# Nanobody variants against a Marsarchaeota nucleotidyl transferase domain protein

The target was a polymerase nucleotidyl transferase domain-containing protein from *Candidatus* Marsarchaeota, and the binder was a 119-residue nanobody (VHH).

Target sequence: MEPLRTLKTLKAWRSLVDTIKTELKEHFEEMYVYGSVLTGRLTGSSDIDVILVCTNCNVTQAKIMAYQIIEKKIGYENSLLFDITVIKYENKHKPPYLWLLKGAQRIF

Starting nanobody sequence: DVQLVESGGGLVQAGGSLRLSCAASGFTSSLGFMYWGRQAPGKGREWVSGIDLNLGSTYYADSVKGRFTISRDNAKNTLYLQMNNLKPEDTALYYCARLGLGLRQREYWGQGTQVTVSS

In silico complex, binder last:
């Protein structure tokens, strides 16, 4: 995978997020983007770091489902750019997730 | 091999100062959150202070705000907690912790360092 093509795709991360967010909203309460895509300090090894919030879920199974949705919507190669964190709703209101989410951009 | 090792605890009189250190090793990602927690005898754990590894933003529990300062030396991968104007209620076992995100999402904890504040 070419580092230059990967970096160009990472700079267009909002378009990828917009494509996947509608179906993710059917399964998750909230979605955030976090990390280097927000700061603009991108390299070819950077990820699109996504935080998803669920109310009543198994975190591991929810991550698997999220990756399946992403792969379906934007293809396998683009899905490899995503790094998914799932947190339960009750944990978003207390540290450390409370503090982490203050640095994230809310998508829905 | 992930490891968090705290040091710098001890016995100090009220009004005094201590500086805690946490040496971190074995982490492959620069993302996430590092923080200090504490647990006093007979009480639950509480979060004391944290730093966002991506943005560098710092956070404090209300009970320590203005007295404690969290900082990080990125070159040494070491987290610090400067504790000033210590009070007897600050007596606790202090833990360094790291919140990992993404594929390796989990909380990592050190063994802790004891801080005892005498009146």
């Amino acid at each position: 995978m070419e580092p230059l093509r990967t970096l160009k795709t990472l700079k267009a991360w909002r378009s990828l997020v917009d494509t996947i967010k509608t179906e993710l909203k059917e399964h998750f309460e909230e979605m955030y983007v976090y990390g280097s895509v927000l700061t603009g300090r991108l390299t070819g090894s950077s990820d699109i770091d996504v935080i998803l919030v669920c109310t009543n879920c198994n975190v591991t199974q929810a991550k698997i489902m999220a990756y399946q949705i992403i792969e379906k919507k934007i293809g396998y190669e683009n899905s490899l750019l995503f790094d998914i964190t799932v947190i339960k709703y009750e944990n978003k209101h207390k540290p450390p997730y409370l503090w982490l989410l203050k640095g994230a951009q809310r998508i829905f | 091999d992930v490891q968090l090792v705290e040091s710098g605890g001890g016995l100090v009189q009220a009004g005094g100062s201590l500086r805690l250190s946490c040496a971190a090793s074995g982490f492959t990602s620069s993302l996430g959150f590092m923080y200090w927690g504490r647990q006093a005898p007979g009480k639950g754990r509480e979060w004391v202070s944290g730093i966002d590894l991506n943005l560098g933003s710092t956070y404090y529990a209300d009970s320590v705000k203005g007295r404690f300062t969290i900082s990080r030396d990125n070159a040494k991968n070491t987290l610090y907690l400067q504790m000033n104007n210590l009070k007897p209620e600050d007596t606790a076992l202090y833990y360094c912790a790291r919140l990992g995100l993404g594929l390796r999402q989990r909380e990592y904890w050190g063994q802790g360092t004891q801080v005892t504040v005498s009146s």

Residues are numbered sequentially along each chain, not by an antibody scheme. The site spanned three parts of the target: a hydrophobic, mostly helical patch (P95, P96, Y97, W99 and L100), a loop carrying Y34 and G35, and a more polar region formed by the D83–V86 strand and helical K63. In the starting nanobody, F33, Y35, W47, Y59 and L99 covered the patch, CDR1 and CDR2 met the loop, and CDR3 hydrogen-bonded to the polar region.

All structures, and every verdict on whether a substitution helped, harmed or left binding alone, came from computation rather than measurement. Each round started from the best variant so far, called the working design, and was compared with it.

## Round 1: N54V, L55F and L103R

Combining N54V and L55F in CDR2 with L103R in CDR3 had a positive predicted effect. V54 gave up the asparagine's hydrogen bond to the backbone of target G35 and rested against target Y34 and G35. Whereas L55 had reached only target G103, the larger F55 ring also met Y34, L38 and T39.

R103 kept the backbone hydrogen bond to target D83, packed against that residue and formed a salt bridge with it, and hydrogen-bonded to the backbone of target F82. Elsewhere, binder Q105 lost its hydrogen bond to target Y97. Wider hydrophobic coverage and charge pairing may both have helped, but no substitution could be credited individually. All three entered the working design.

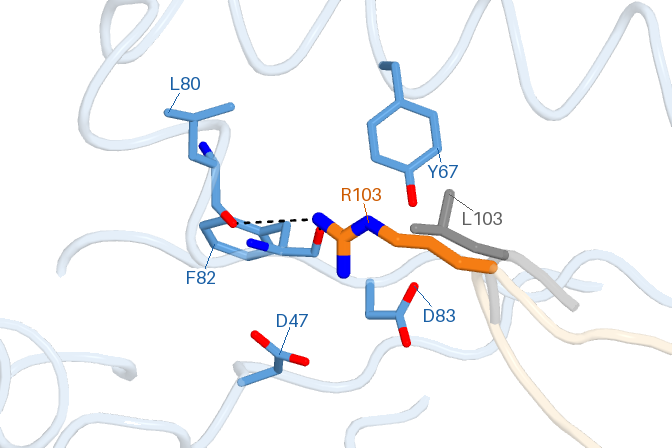
L103R, with the old side chain in gray, the new one in orange, and target D47, Y67, L80, F82 and D83 in blue. Throughout, dashed lines are the polar contacts of just the one model drawn; the text goes by what most predictions agree on, which may be fewer bonds.

## Round 2: Q105L

The predicted effect of Q105L, in CDR3, was strongly negative. The glutamine had hydrogen-bonded to target K63 and the backbone of V86 while lying against T85; with leucine, the nanobody could not be placed reliably. Leucine is similar in size but has no amide, suggesting that this position depended on polar bonding. Q105 was retained.

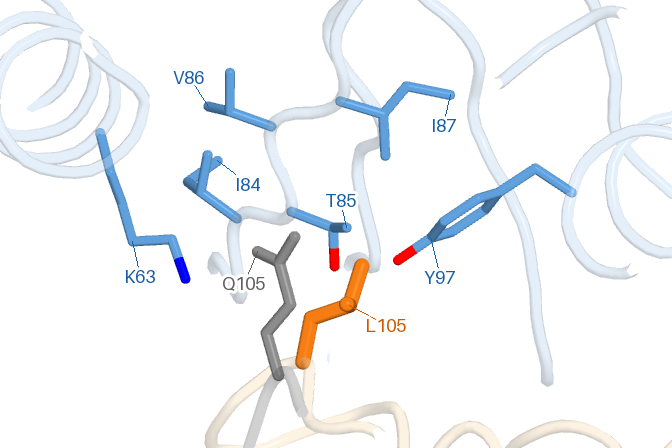
Q105L overlaid on the earlier design's pose, with target K63, T85, V86 and Y97.

## Round 3: G102I

G102I, also in CDR3, had a strongly negative predicted effect. The glycine backbone had hydrogen-bonded to target K63 and T85, and the variant gave no dependable model of the complex. A bulky, β-branched side chain may have hindered the close approach or the loop shape that those bonds needed. Glycine stayed.

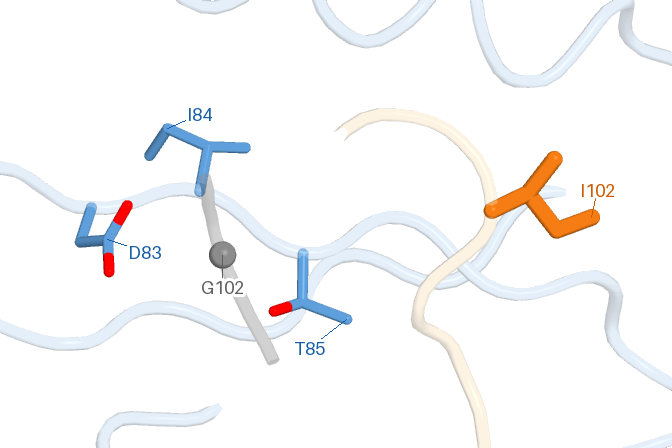
G102I overlaid on the earlier design's pose, beside target D83, I84 and T85.

## Round 4: F33P, F55I and L101Y

This round altered each CDR, through F33P, F55I and L101Y, and the predicted effect was strongly negative. F33 had lain against target W99 and L100, F55 against target Y34, L38, T39 and G103, and L101 against target Y34 and L100. The variant's binding mode was too uncertain to assign new contacts. Proline could have distorted CDR1, isoleucine could have covered less surface, or tyrosine could have been too large, but these possibilities were not separated. None was kept.

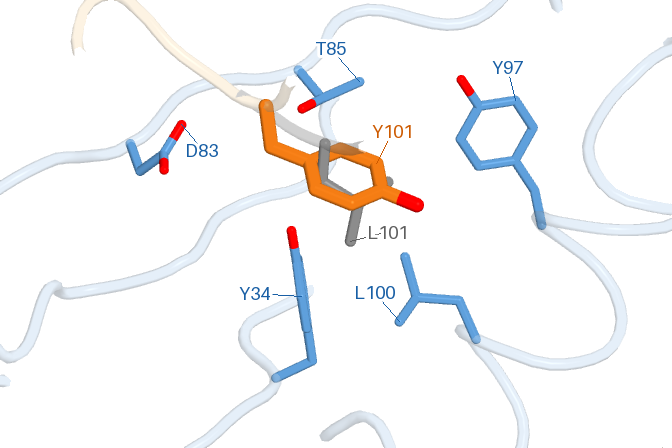
L101Y with target Y34, D83, T85, Y97 and L100.

## Round 5: E107L

E107L in CDR3 was predicted to be neutral. The glutamate had only grazed target P96, whereas leucine packed against it. Binder Y35 gained a hydrogen bond to the backbone of target P96, and binder Y35 and W47 both reached target W99. However, binder V54 and F55 lost contact with target Y34, and F55 also with target G103. Gains at the helical patch may have been offset by the CDR2 losses, and E107 remained.

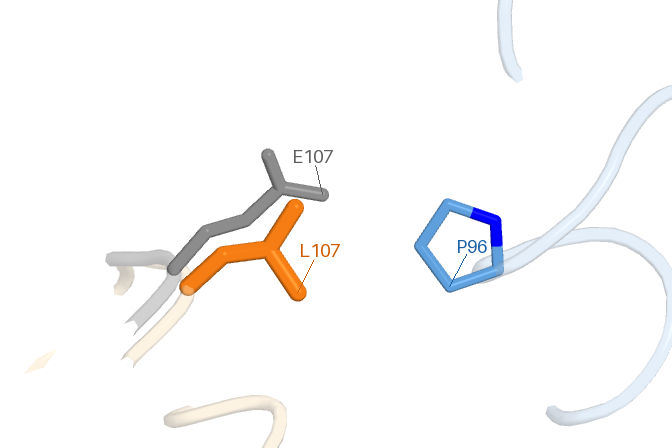
E107L beside target P96.

## Round 6: F33I

For F33I in CDR1, the predicted effect was positive. Isoleucine preserved the phenylalanine's contacts with target W99 and L100 and added P96. Binder Y35 also gained packing with target W99, as did binder L99 with target L100. The smaller, branched side chain probably let its neighbours settle more closely onto the hydrophobic patch. F33I joined the working design.

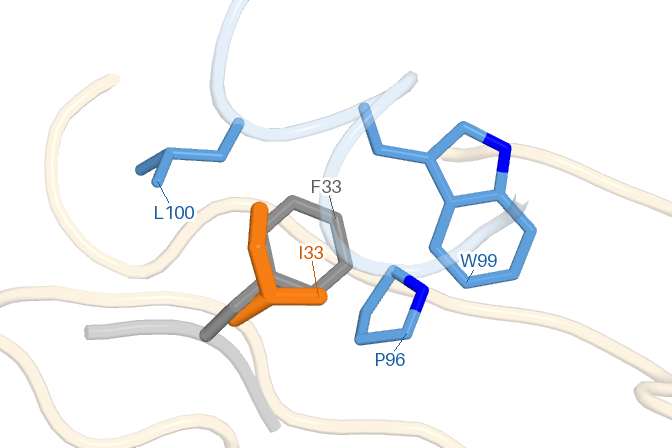
F33I with target P96, W99 and L100.

## Round 7: D52F

The CDR2 substitution D52F produced a strongly negative predicted effect. Aspartate had both touched and hydrogen-bonded to target Y34; phenylalanine packed against target Y34 and L100 but could not supply the bond. Binder V54 and F55 also lost target Y34, and F55 exchanged target L38 for G35. The ring thus seemed to remove a polar anchor and displace its neighbours. D52 was kept.

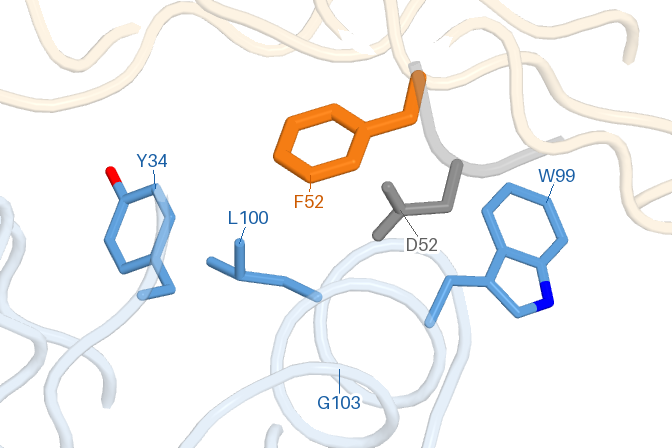
D52F with target Y34, W99, L100 and G103.

## Round 8: V54I

Adding one carbon in CDR2, through V54I, left predicted binding about the same. Valine had rested on target Y34 and G35, while isoleucine only brushed target Y34 and T39. Close packing at this position therefore appeared to contribute little. The working design kept valine.

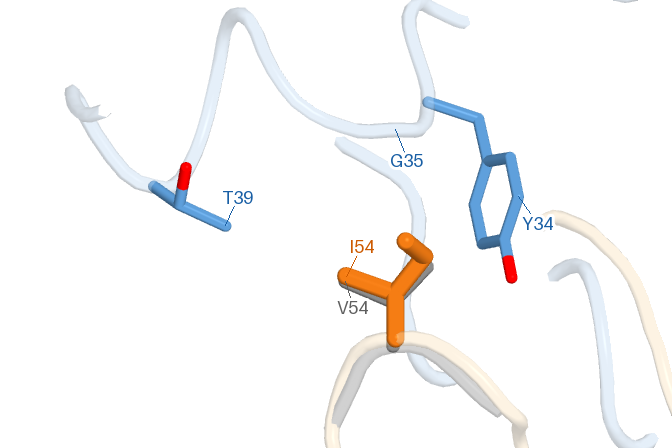
V54I near target Y34, G35 and T39.

## Round 9: G102R

With G102R in CDR3, the predicted effect was strongly negative. Arginine formed salt bridges with target D47, D49 and D83 and kept the backbone hydrogen bond to target K63, but the bond to target T85 disappeared. The adjacent binder R103 lost its backbone hydrogen bond and salt bridge to target D83.

Together with round 3, this suggested that a large side chain here, whether hydrophobic or charged, disturbed the fit of CDR3 along the target strand. Even complementary charges did not compensate, and the substitution was dropped.

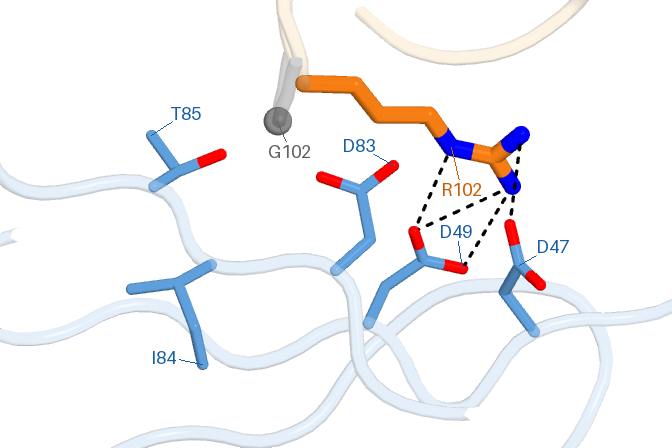
G102R with target D47, D49, D83, I84 and T85.

## Round 10: R104S

R104S had a neutral predicted effect. Neither arginine nor serine made a persistent target contact from this CDR3 position, which may explain why losing both length and charge mattered little. R104 stayed in place.

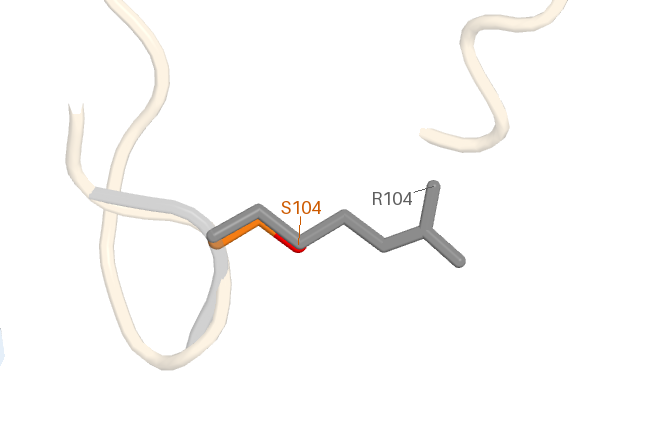
R104S, with no target residue close enough to be drawn.

## Round 11: L99F

The predicted effect of L99F in CDR3 was negative. Leucine and phenylalanine both contacted target P96, Y97 and L100, so the contacts alone did not explain the result. As at binder position 33, an aliphatic side chain may have fitted this patch better than a rigid ring. Leucine was retained.

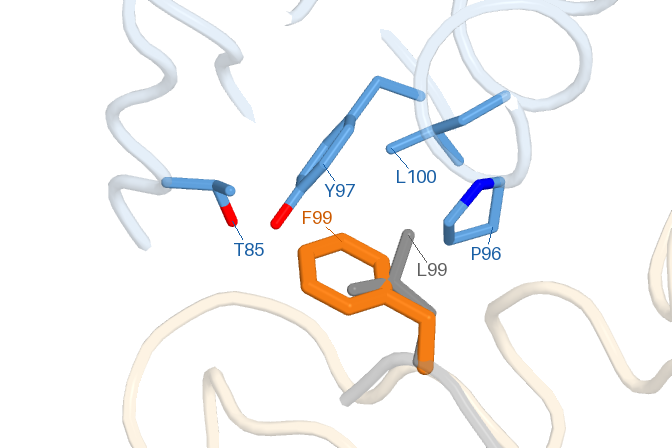
L99F with target T85, P96, Y97 and L100.

## Round 12: R103K

Exchanging basic residues in CDR3, through R103K, was neutral in the predictions. Lysine kept the backbone hydrogen bond to target D83 but lacked arginine's salt bridge and packing there, as well as its bond to the backbone of target F82. Those extra contacts therefore seemed dispensable, a reason for caution in attributing the round 1 gain to the salt bridge. R103 remained.

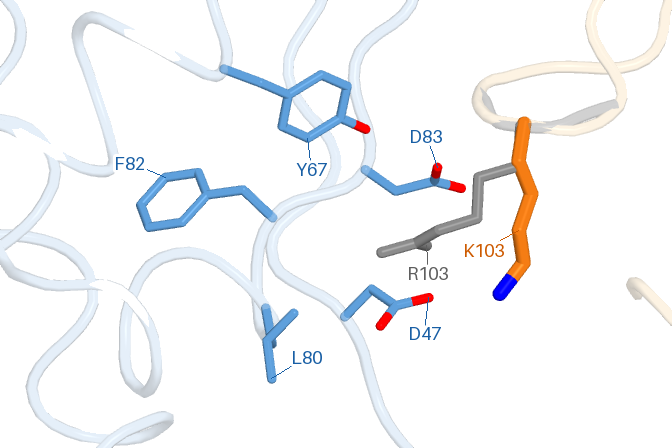
R103K with target D47, Y67, L80, F82 and D83.

## Round 13: L31M, G50V and D52G

L31M in CDR1, made together with G50V and D52G in CDR2, had a strongly negative predicted effect. Beforehand, L31 had contacted target D49, G50 had lain at the fringe of target W99, and D52 had hydrogen-bonded to target Y34. No trustworthy arrangement emerged for the variant. Loss of the aspartate was a plausible cause given round 7, although crowding by V50 or the change to M31 could not be excluded. The set was discarded.

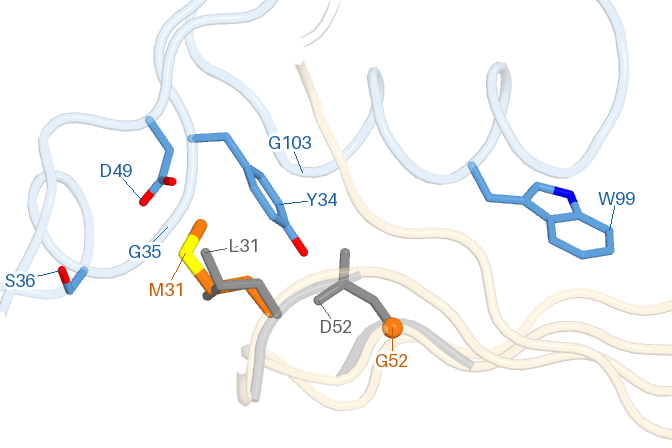
L31M and D52G overlaid on the earlier design's pose, with target Y34, G35, D49 and W99.

## Round 14: D52I, L101N and Q105H

When D52I in CDR2 accompanied L101N and Q105H in CDR3, the predicted effect was strongly negative. The substitutions removed the carboxylate bonded to target Y34, put a polar residue where leucine had met target Y34 and L100, and replaced the glutamine bonded to target K63 and V86. The complex could no longer be modelled with confidence. Any of the three might have been responsible, and none was carried forward.

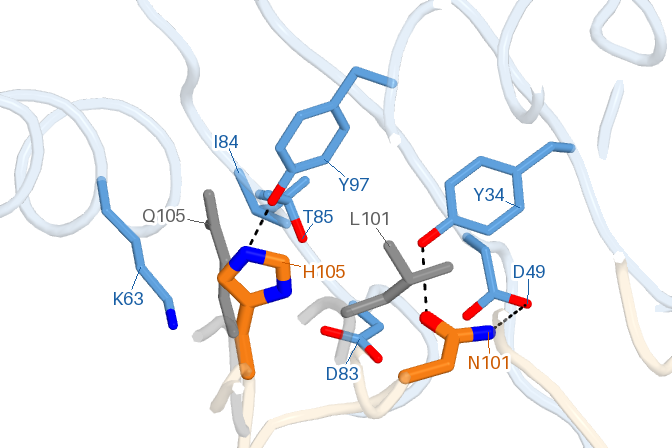
Q105H and L101N with target Y34, K63, D83, T85 and Y97.

## Round 15: G100V

G100V in CDR3 had a positive predicted effect. Neither residue engaged the target consistently, and binder L99 lost its contact with target L100, so the contacts offered no explanation. Valine permits fewer backbone conformations than glycine and may have steadied the loop. The substitution was taken into the working design.

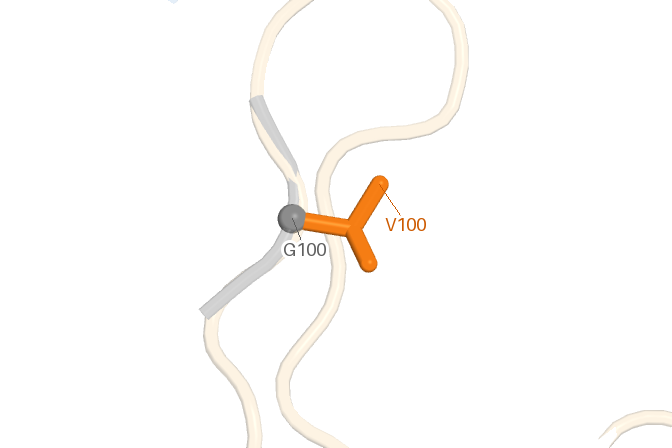
G100V, with no target residue near enough to be shown.

## Round 16: I33F, L53Q and R106P

For I33F in CDR1, L53Q in CDR2 and R106P in CDR3, the joint predicted effect was strongly negative. Only I33 had made lasting contacts, with target P96, W99 and L100, and the variant had no well-defined position on the target. I33F reversed round 6, but earlier designs had accommodated phenylalanine, so the other changes probably contributed. Proline, for example, might have bent the backbone beside binder Q105. The working design was unchanged.

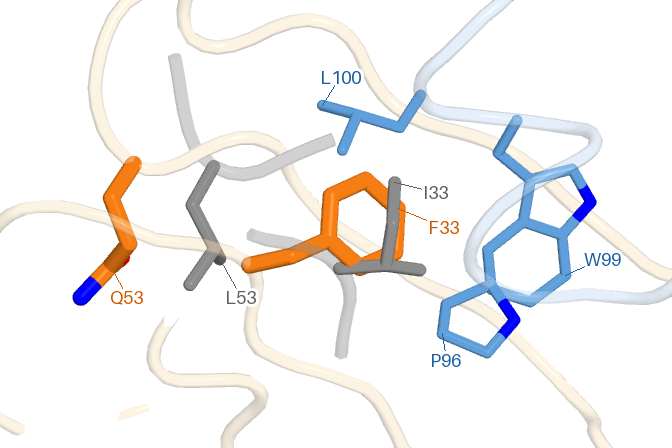
I33F and L53Q with target P96, W99 and L100.

## Round 17: Y59F

Removing a hydroxyl from CDR2 with Y59F had no appreciable predicted effect. The ring stayed against target W99, while the contact with target K102 lapsed. The hydroxyl and the K102 contact thus appeared to add little. Tyrosine was kept.

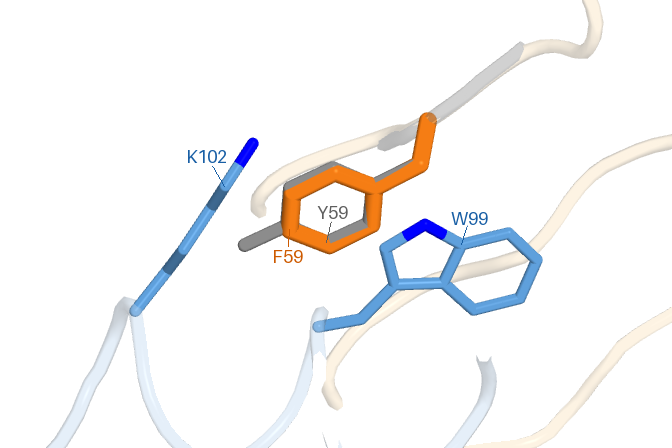
Y59F with target W99 and K102.

## The final design and the target's preferences

The best variant overall was the working design from round 15, carrying F33I, N54V, L55F, G100V and L103R. Relative to the start, their combined predicted effect was strongly positive, and the interface was modelled with confidence.

Final nanobody sequence: DVQLVESGGGLVQAGGSLRLSCAASGFTSSLGIMYWGRQAPGKGREWVSGIDLVFGSTYYADSVKGRFTISRDNAKNTLYLQMNNLKPEDTALYYCARLVLGRRQREYWGQGTQVTVSS

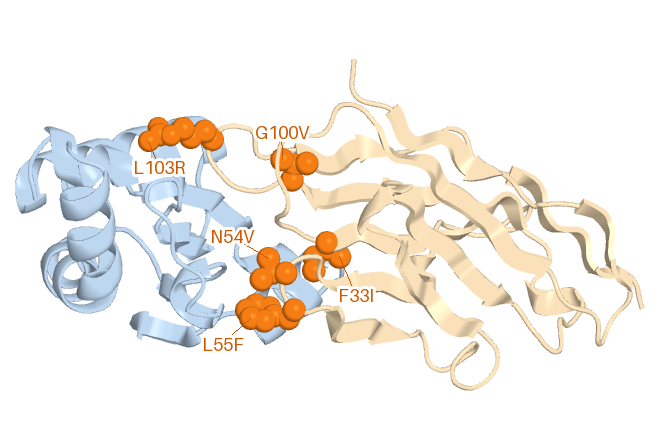
The whole final complex, with the target in pale blue, the binder in pale orange, and side chains that differ from the start as orange spheres.

Over the target's P95–L100 patch, the predictions favored a closely fitting hydrophobic surface, supplied by binder I33, Y35, W47, Y59, L99 and L101. Aliphatic side chains were preferred to phenylalanine at positions 33 and 99, while either tyrosine or phenylalanine served at 59. Around target Y34, the favored arrangement was a small hydrogen-bonding residue, binder D52, beside hydrophobic residues at 54 and 55, although the benefit of F55 was never isolated.

Along the target's D83–V86 strand and K63, the predictions favored glycine at binder position 102, a backbone hydrogen bond from 103 with either arginine or lysine there, and glutamine at 105. Valine was preferred to glycine at binder position 100 despite making no steady contact, and positions 54, 104 and 107 tolerated the single substitutions tried.

The changes to avoid, according to the predictions, were bulk at binder position 102, a phenylalanine ring at 99, and hydrophobic replacements for D52 or Q105. New salt bridges or extra packing did not improve predicted binding when they came at the cost of the hydrogen bonds made by binder D52 and G102.